Sequence changes in a computed minibinder for the effector-binding domain-containing protein from Helcobacillus

The target is the effector-binding domain-containing protein from Helcobacillus; the sequence used may be one domain of it.

Target sequence: MPQSPAPFESVTVLAPEAEPIAVVKQTGLTFADLPALMDAVFTHLMPTLAAQGVELVGAPLSYYTRLEPSGIDVQVGFPIAEESTAALSEPLQLADTEYTVELSHLPESRVAAHTYMGGYDGLGGAWQSFLGQVAERGLVPTKHFWEVYVTEPTADGDPALNRTDLFIALDNDEDGEPDDLVA

Starting binder, 71 residues: MKKKRYEYYTKTLKELIKKYLDKFEKAFPGNPVVQAALKELRKKVENGEIGYYGEHAIFIHFSIILTLLEQ

The predicted pose of the binder on its target:
Amino acid sequence: MPQSPAPFESVTVLAPEAEPIAVVKQTGLTFADLPALMDAVFTHLMPTLAAQGVELVGAPLSYYTRLEPSGIDVQVGFPIAEESTAALSEPLQLADTEYTVELSHLPESRVAAHTYMGGYDGLGGAWQSFLGQVAERGLVPTKHFWEVYVTEPTADGDPALNRTDLFIALDNDEDGEPDDLVA
Amino acid sequence: MKKKRYEYYTKTLKELIKKYLDKFEKAFPGNPVVQAALKELRKKVENGEIGYYGEHAIFIHFSIILTLLEQ
Repeated sequence: MPQSPAPFESVTVLAPEAEPIAVVKQTGLTFADLPALMDAVFTHLMPTLAAQGVELVGAPLSYYTRLEPSGIDVQVGFPIAEESTAALSEPLQLADTEYTVELSHLPESRVAAHTYMGGYDGLGGAWQSFLGQVAERGLVPTKHFWEVYVTEPTADGDPALNRTDLFIALDNDEDGEPDDLVA
Repeated sequence: MKKKRYEYYTKTLKELIKKYLDKFEKAFPGNPVVQAALKELRKKVENGEIGYYGEHAIFIHFSIILTLLEQ
């Protein structure tokens, strides 16, 4: 899914093709493990990918496939050009770390999207509001969701200008089209 | 227009981190895995062992987890 140049000002349903991403994938993390993961990835991933000639096509993201208090499965990285996927046919060492970088894909499904403008401490409330609106529209979310960090916040930056795009994959059973069963 | 919200984020980030860790501890008082992870993370925060992106990760992930667990 290409990054939208304009914010999703209301909940929007998209049907993207699977988008290739270059990520560090981790399973079974505790929340204490997340800061080290984020520091490692966002410090080293761009240089590692550049050394392999990989073209980034969007802002960095975190893709969750499980989020529980004692167990987190997450993929952190960047969307990449389809033409660059061959460079990740085998996993790479994330430079200066013990992590590996691998090819993955965002889900190929209907997706709900909404933009949050604000500092990161408001993301939980933004997700709650977003998921409430998804439910009000009769859409059924899956447990697979991601955030795209369109802007990079700085200590001196205005957090009201920080843009995070929120995405959640939807259950296709809820669109009410019987012949979509032929898929 | 005052920049009160802007200063709140940029100048109190470490105080906000401590606030979220306190809330998370109270949300899971009987979970030893969570409590052990909190102790480890508090030590790293106090010792300055969390980098720039790691500090923001605390807000990203913990805010979502705390919000979803109110059920």

Every structure and every outcome described here comes from a structure prediction model's view of the interface, not from a laboratory measurement.

The first mutant carried three mutations in the starting binder: F28L, L38K and Y52K. Binder F28, in a loop, packed on target P69, and L38, in helix 2, packed on target F31. Y52, in helix 3, used its side chain to hydrogen-bond to the backbone of target P153. The triple mutant is predicted to bind much worse, so the starting binder remained the parent sequence. The model did not settle on a trustworthy pose, and the new side chains cannot be assigned contacts. One plausible contributor is L38K, which would set a charge against the nonpolar ring of target F31, but the three mutations were not separated.

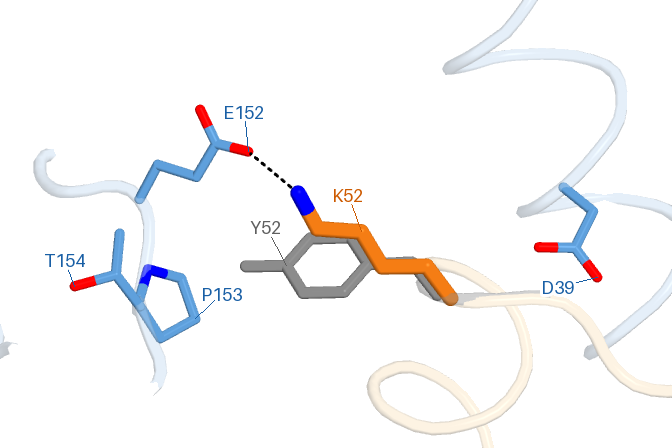
Close-up of Y52K with target residues D39, E152, P153 and T154; the old side chain is gray, the new one orange and the target's residues blue. Throughout, dashed lines are the polar contacts of just the one model drawn; the description keeps to bonds found in a majority of the models.

The next mutant had a single mutation, F59L, in helix 3. Binder F59 packed on target Y120 and D121. The change is computed to be favorable, and F59L was carried into the parent sequence. L59 still packed on Y120 but no longer on D121, which binder L16 now covered instead. Elsewhere, binder I65 moved from target L67 to F31, L69 gained L67, and F28 and V34 both lost P69. A likely reason is that the smaller leucine keeps the nonpolar contact with Y120 without holding a large ring against the charged D121.

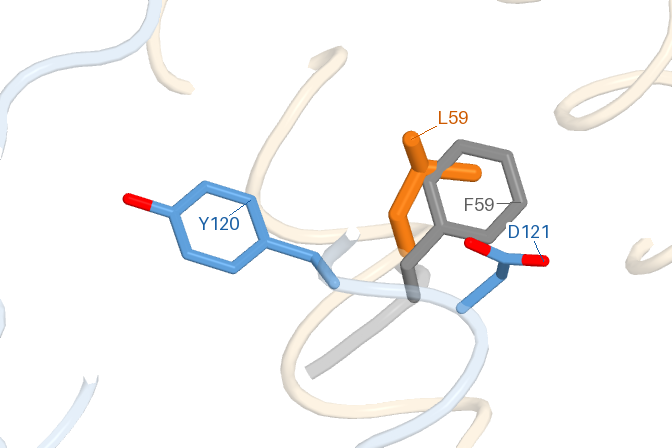
Close-up of F59L with target residues Y120 and D121.

Three helix 3 mutations followed: Y53L, L68I and L69M. In the parent sequence, the backbone of binder Y53 hydrogen-bonded to target D39 while its ring packed on F42. L68 packed on target L67, and L69 on L67, E68 and P69. Together the mutations are predicted to destabilize the complex severely, and the parent sequence was kept. Again no reliable pose emerged, so there are no new contacts to compare. Y53L removes both an aromatic ring and a polar hydroxyl, whereas the other two exchange one nonpolar side chain for another; that makes Y53L a reasonable suspect, though not an isolated one.

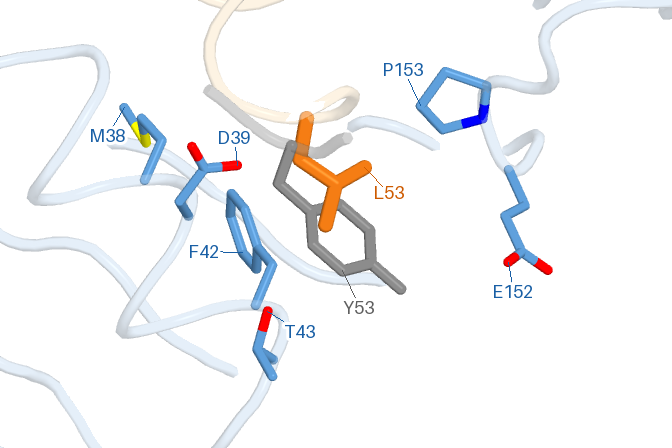
Close-up of Y53L with target residues M38, D39, F42, T43, E152 and P153.

Another mutant combined R5K and Y6D in helix 1 with F62R in helix 3. Binder R5 made only marginal contact with target D156, Y6 packed on A155, and F62 packed on F31. This combination is disfavored by the calculation, and the parent sequence did not change. K5 had a similarly marginal contact, now with target D158, while D6 and R62 held no steady contact at all. Binder L41 picked up F31, S63 exchanged a side-chain hydrogen bond to the backbone of G124 for packing on L123, and I64 exchanged W127 for Y64. The likely cost is that charged side chains replaced two aromatic ones that had rested on nonpolar target residues.

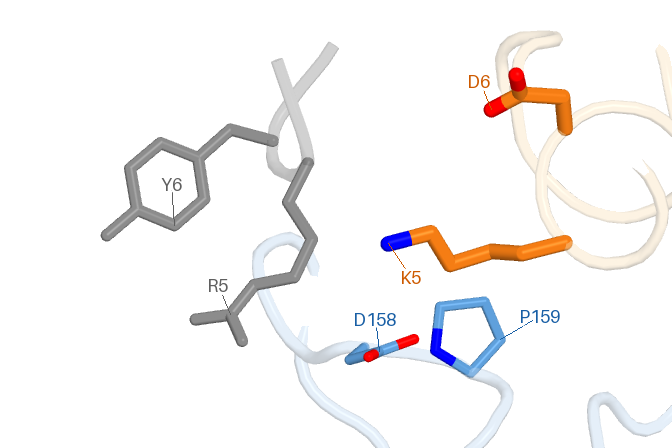
Close-up of R5K and Y6D with target residues D158 and P159, the old binder laid onto the new pose.

R5L was then tried with Y53H and I60Y. R5 and Y53 had the contacts already described, and binder I60, in helix 3, packed on target Y120, L123 and Y149. The mutant is predicted to bind far more weakly, and the parent sequence stood. L5 only grazed target A155. H53 kept its backbone hydrogen bond to D39 and packed on M38, D39 and F42. Y60 held Y120 and L123 and formed a hydrogen bond to N162, but lost Y149. Binder V34 gained P69 and I65 gained L67, while L16 lost D121. The bulkier, more polar tyrosine may suit the nonpolar contacts at position 60 less well, but the contacts do not account for so large a drop.

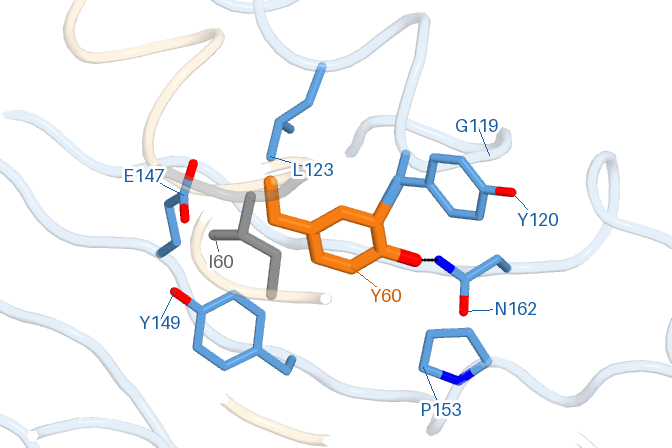
Close-up of I60Y with target residues G119, Y120, L123, E147, Y149, P153 and N162.

The following mutant had G48K in a loop, plus L68F and L69Y in helix 3. Binder G48 had no steady contact with the target; L68 packed on L67, and L69 on L67, E68 and P69. The set is predicted to bind better, and all three mutations entered the parent sequence. K48 still touched nothing steadily. F68 now packed on target W127, Q128 and L131, and Y69 on E68 and P69. Binder F28 and V34 both gained P69, and V33 gained S70, while H61 lost M38 and I65 lost F31. The larger aromatic side chain at 68 probably helps by reaching a different and wider patch that includes W127, although no single mutation can be credited.

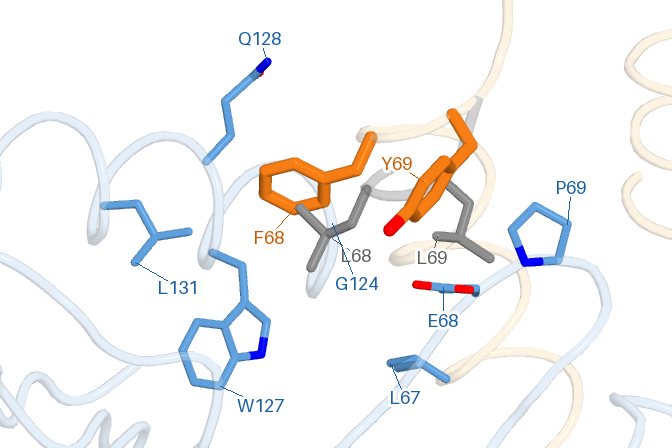
Close-up of L68F and L69Y with target residues L67, E68, P69, G124, W127, Q128 and L131.

Next came L16K in helix 1 with I58L and I65L in helix 3. Binder L16 barely reached target D121, I58 packed on P35, and I65 packed on L67 and P69. The mutant is predicted to bind more tightly than its parent, so these three mutations were also carried forward. K16 formed a salt bridge with D121, L58 kept P35, and L65 kept L67 and P69 while adding E68. Two side-chain hydrogen bonds to target backbone also appeared, from binder K44 to A32 and from Y69 to L67. The pairing of opposite charges at K16 and D121 is the clearest candidate reason, but the mutations came as a group.

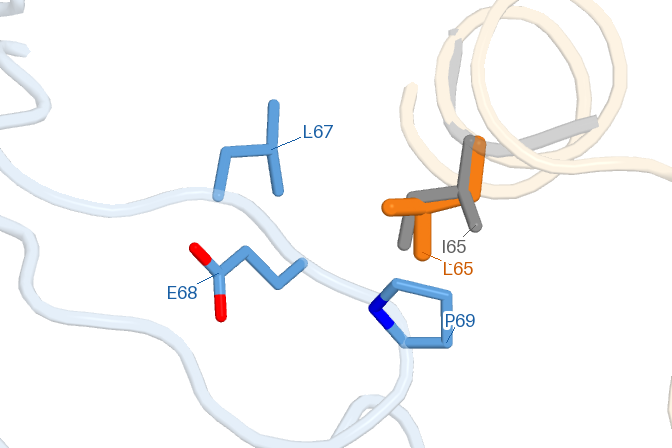
Close-up of I65L with target residues L67, E68 and P69.

S63Q was then tested alone. In this parent sequence, the side chain of binder S63, in helix 3, hydrogen-bonded to the backbones of target D121, L123 and G124, and also packed on D121. The mutation is computed to be unfavorable, and S63 was retained. Q63 packed on D121, L123 and G124, but none of the hydrogen bonds remained. Binder I64 gained F145, L65 gained F31 and F68 gained L67, while Y20 lost D121, F28 lost P69 and V33 lost S70. Serine's small polar side chain appears to suit this stretch of exposed backbone better than the longer glutamine.

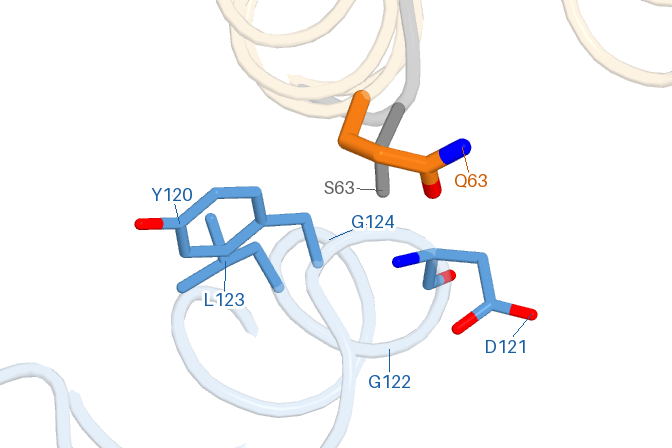
Close-up of S63Q with target residues Y120, D121, G122, L123 and G124.

S63Q returned in a mutant that also had M1S and R5M. Binder M1 had no steady contact, and R5 now packed on target D156. The triple mutant is predicted to bind worse, leaving the parent sequence as it was. S1 remained free of the target, and M5 packed on A155 and D156. Q63 packed on D121 and L123 and this time kept one side-chain hydrogen bond, to the backbone of G124. Y9 gained T154, and I64 traded L123 for Y64 and F145; Y20 lost D121 and H56 lost P153. The result agrees with S63Q alone, and R5M also gives up a positive charge beside D156.

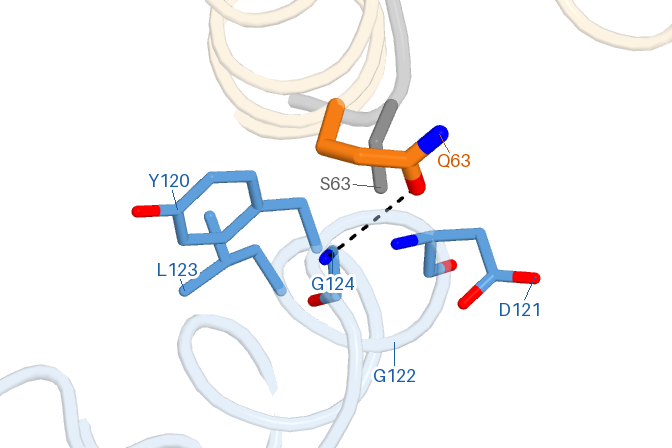
Close-up of S63Q, from the mutant with M1S and R5M, with target residues Y120, D121, G122, L123 and G124.

R5M appeared again with K2L, near the start of the chain, and V33D in helix 2. Binder K2 had no steady contact, R5 packed on target D156, and V33 packed on S70. This mutant is strongly disfavored by the calculation, and none of its mutations was kept. L2 came only marginally close to D156, M5 packed on A155 and D156, and D33 was left with faint contact to P69 and S70. Y20 and T67 gained side-chain hydrogen bonds to the backbones of D121 and G124, and L65 gained F31, but F28 lost P69, H56 lost P153 and I64 lost L67. Replacing nonpolar valine with a charged aspartate is a likely contributor.

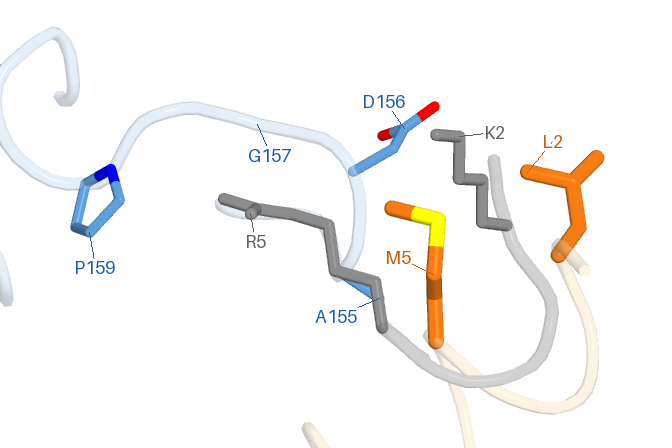
Close-up of R5M and K2L with target residues A155, D156, G157 and P159.

H61A was a single mutation in helix 3. Binder H61 packed on target L34 and Y64 and also hydrogen-bonded to Y64. The calculation finds essentially no change in binding, and the parent sequence was left alone. A61 made only slight contact with L34, and the hydrogen bond from Y69 to the backbone of L67 disappeared as well. The contacts look poorer, so they do not explain the neutral result; H61 may simply contribute little overall.

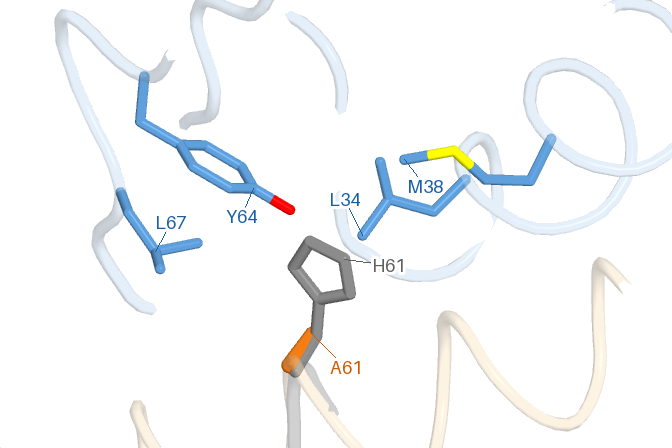
Close-up of H61A with target residues L34, M38, Y64 and L67.

Another triple mutant joined K44T in helix 2 to S63Q and I64L in helix 3. The side chain of binder K44 hydrogen-bonded to the backbone of target A32, S63 bonded as before, and I64 packed on L67, L123 and W127. The combination is predicted to destabilize the complex greatly, so the parent sequence persisted. T44 barely met A32. Q63 hydrogen-bonded to the backbones of Y120, L123 and G124 and packed on D121, L123 and G124, while L64 packed on Y64, W127, F145 and E147. V33 gained P69 and H61 gained F31 and L67, but Y20 lost D121, F24 lost F31 and F28 lost P69. The shorter threonine's loss of the A32 hydrogen bond may matter, though this mutant cannot show how much.

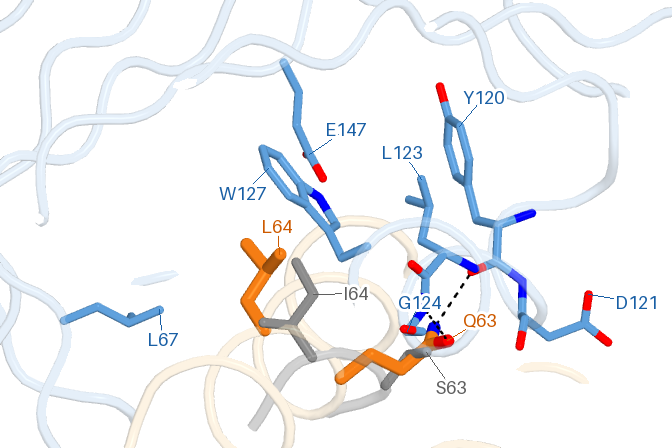
Close-up of S63Q and I64L with target residues L67, Y120, D121, L123, G124, W127 and E147.

R5Y in helix 1, L41E in helix 2 and G54N in helix 3 were tried together. Binder R5 packed on target D156, L41 packed on F31 and A32, and the backbone of G54 hydrogen-bonded to D39. The mutant is predicted to bind far worse, and the parent sequence was unchanged. No dependable pose was obtained, so its contacts cannot be read. L41E would put a negative charge against nonpolar F31 and A32, a plausible but unseparated cause.

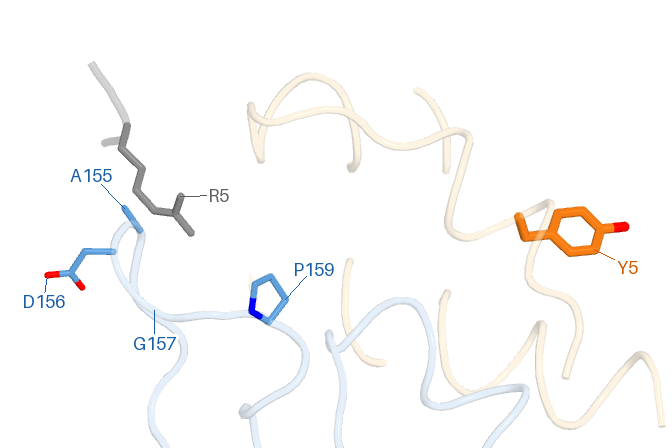
Close-up of R5Y with target residues A155, D156, G157 and P159, the variant laid onto the earlier design's pose.

K16R was next combined with A57P and F62M. Binder K16 formed the salt bridge with target D121, A57 packed on M38, and F62 packed on F31. Together they are computed to be highly unfavorable, and were not carried forward. R16 had no steady contact despite keeping the positive charge, P57 still packed on M38, and M62 scarcely touched F31. Y53 gained packing on D39, while S63 lost its hydrogen bond to the backbone of L123. Proline is usually poorly tolerated within a helix, so A57P is a likely contributor even with its contact preserved.

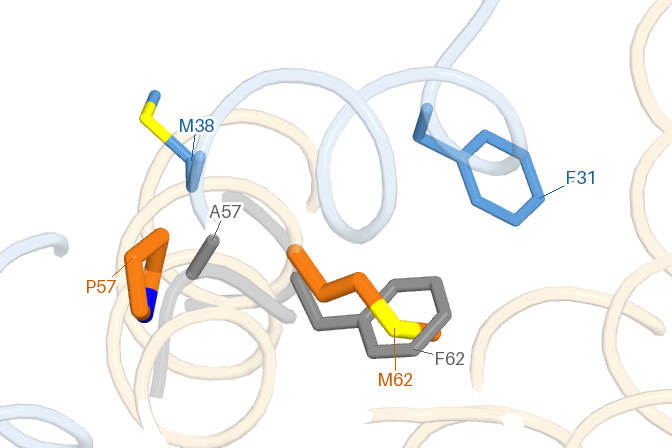
Close-up of A57P and F62M with target residues F31 and M38.

I60M was tested by itself. Binder I60 packed on target Y120, L123 and Y149. The mutation is predicted to leave binding about the same, and I60 stayed in the parent sequence. M60 packed on the same three residues, as might be expected when one nonpolar side chain replaces another of similar size.

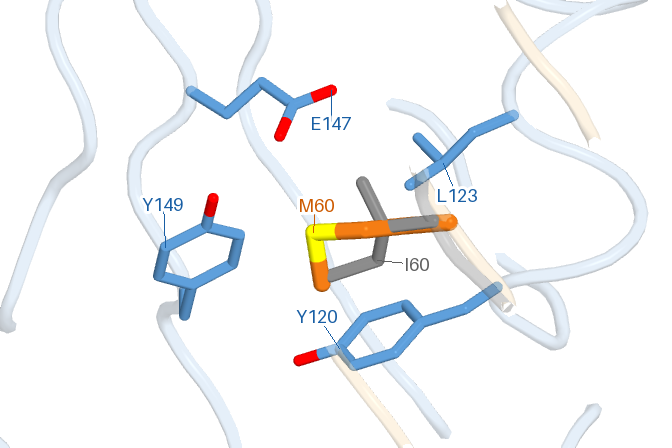
Close-up of I60M with target residues Y120, L123, E147 and Y149.

K44T was also examined alone, removing the side chain that hydrogen-bonded to the backbone of target A32. It is predicted to bind much more weakly, and K44 was kept. T44 had no steady contact. Y20 exchanged its packing on D121 for a side-chain hydrogen bond to that residue's backbone, T67 gained one to the backbone of G124, and I64 gained F145. H56 lost P153, and binder E40 no longer sat close to the like-charged D33. Threonine is probably too short to replace lysine here, but one lost hydrogen bond does not obviously explain the size of the effect.

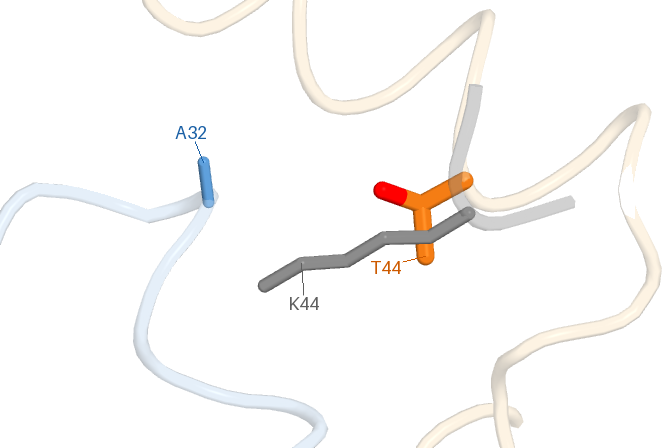
Close-up of K44T with target residue A32.

The last mutant combined M1F, F28N and F68I. Binder M1 had no steady contact, F28 packed on target P69, and F68 packed on W127, Q128 and L131. The set is strongly disfavored by the calculation. F1 still made no steady contact, N28 barely reached P69, and I68 retained only W127. F24 gained P69 and H61 gained L67, while H56 lost P153. Smaller or more polar side chains in place of two aromatic ones probably weaken these nonpolar contacts, though the shares of F28N and F68I are unknown.

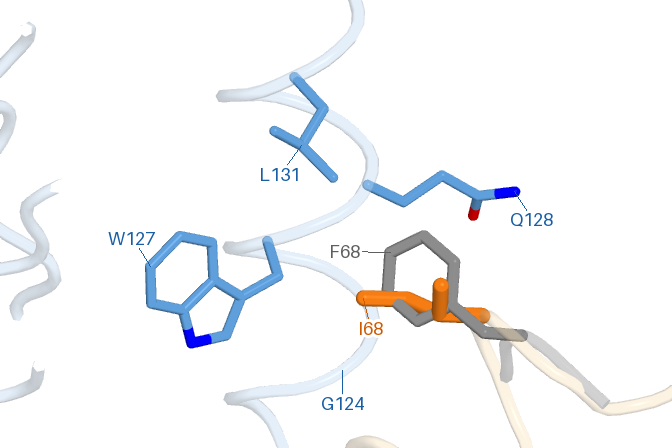
Close-up of F68I with target residues G124, W127, Q128 and L131.

The best design overall is therefore the parent sequence that emerged from L16K, I58L and I65L. It also carries F59L, G48K, L68F and L69Y, and is predicted to bind far better than the starting binder.

Final binder: MKKKRYEYYTKTLKEKIKKYLDKFEKAFPGNPVVQAALKELRKKVENKEIGYYGEHALLIHFSILLTFYEQ

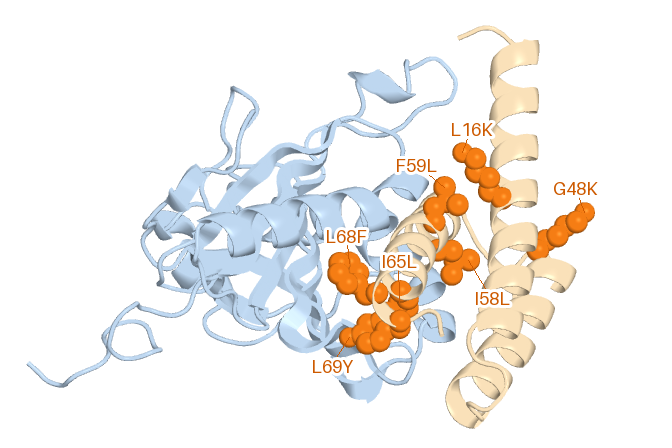
The whole final complex, with the target pale blue, the binder pale orange and the side chains that differ from the start shown as orange spheres.

For this target, the predictions favor a binder with a broad nonpolar face and a few well-placed polar contacts. Around target F31, A32 and P69, binder positions 28, 34, 38, 41 and 62 supply nonpolar side chains; every mutant that put a charged or polar residue at 28, 38, 41 or 62 was disfavored, always in combination. Position 68 appears to want a large aromatic side chain for W127, Q128 and L131, and tyrosine at 69 fits beside E68 and P69, but neither was isolated. Position 60 accepts isoleucine or methionine about equally against Y120, L123 and Y149. Leucine at 59 is the one favorable change that was tested alone.

Among the polar positions, K44 and S63 have the firmest support, because K44T and S63Q were each unfavorable alone as well as in company. Both residues reach target backbone, at A32 and at D121 through G124. Lysine at 16 suits the acidic D121, with the caution that it arrived alongside other mutations. H61 looks open to change. The predictions advise against charge facing F31, proline within helix 3, and loss of Y53, whose replacements by leucine and histidine both came in strongly disfavored groups.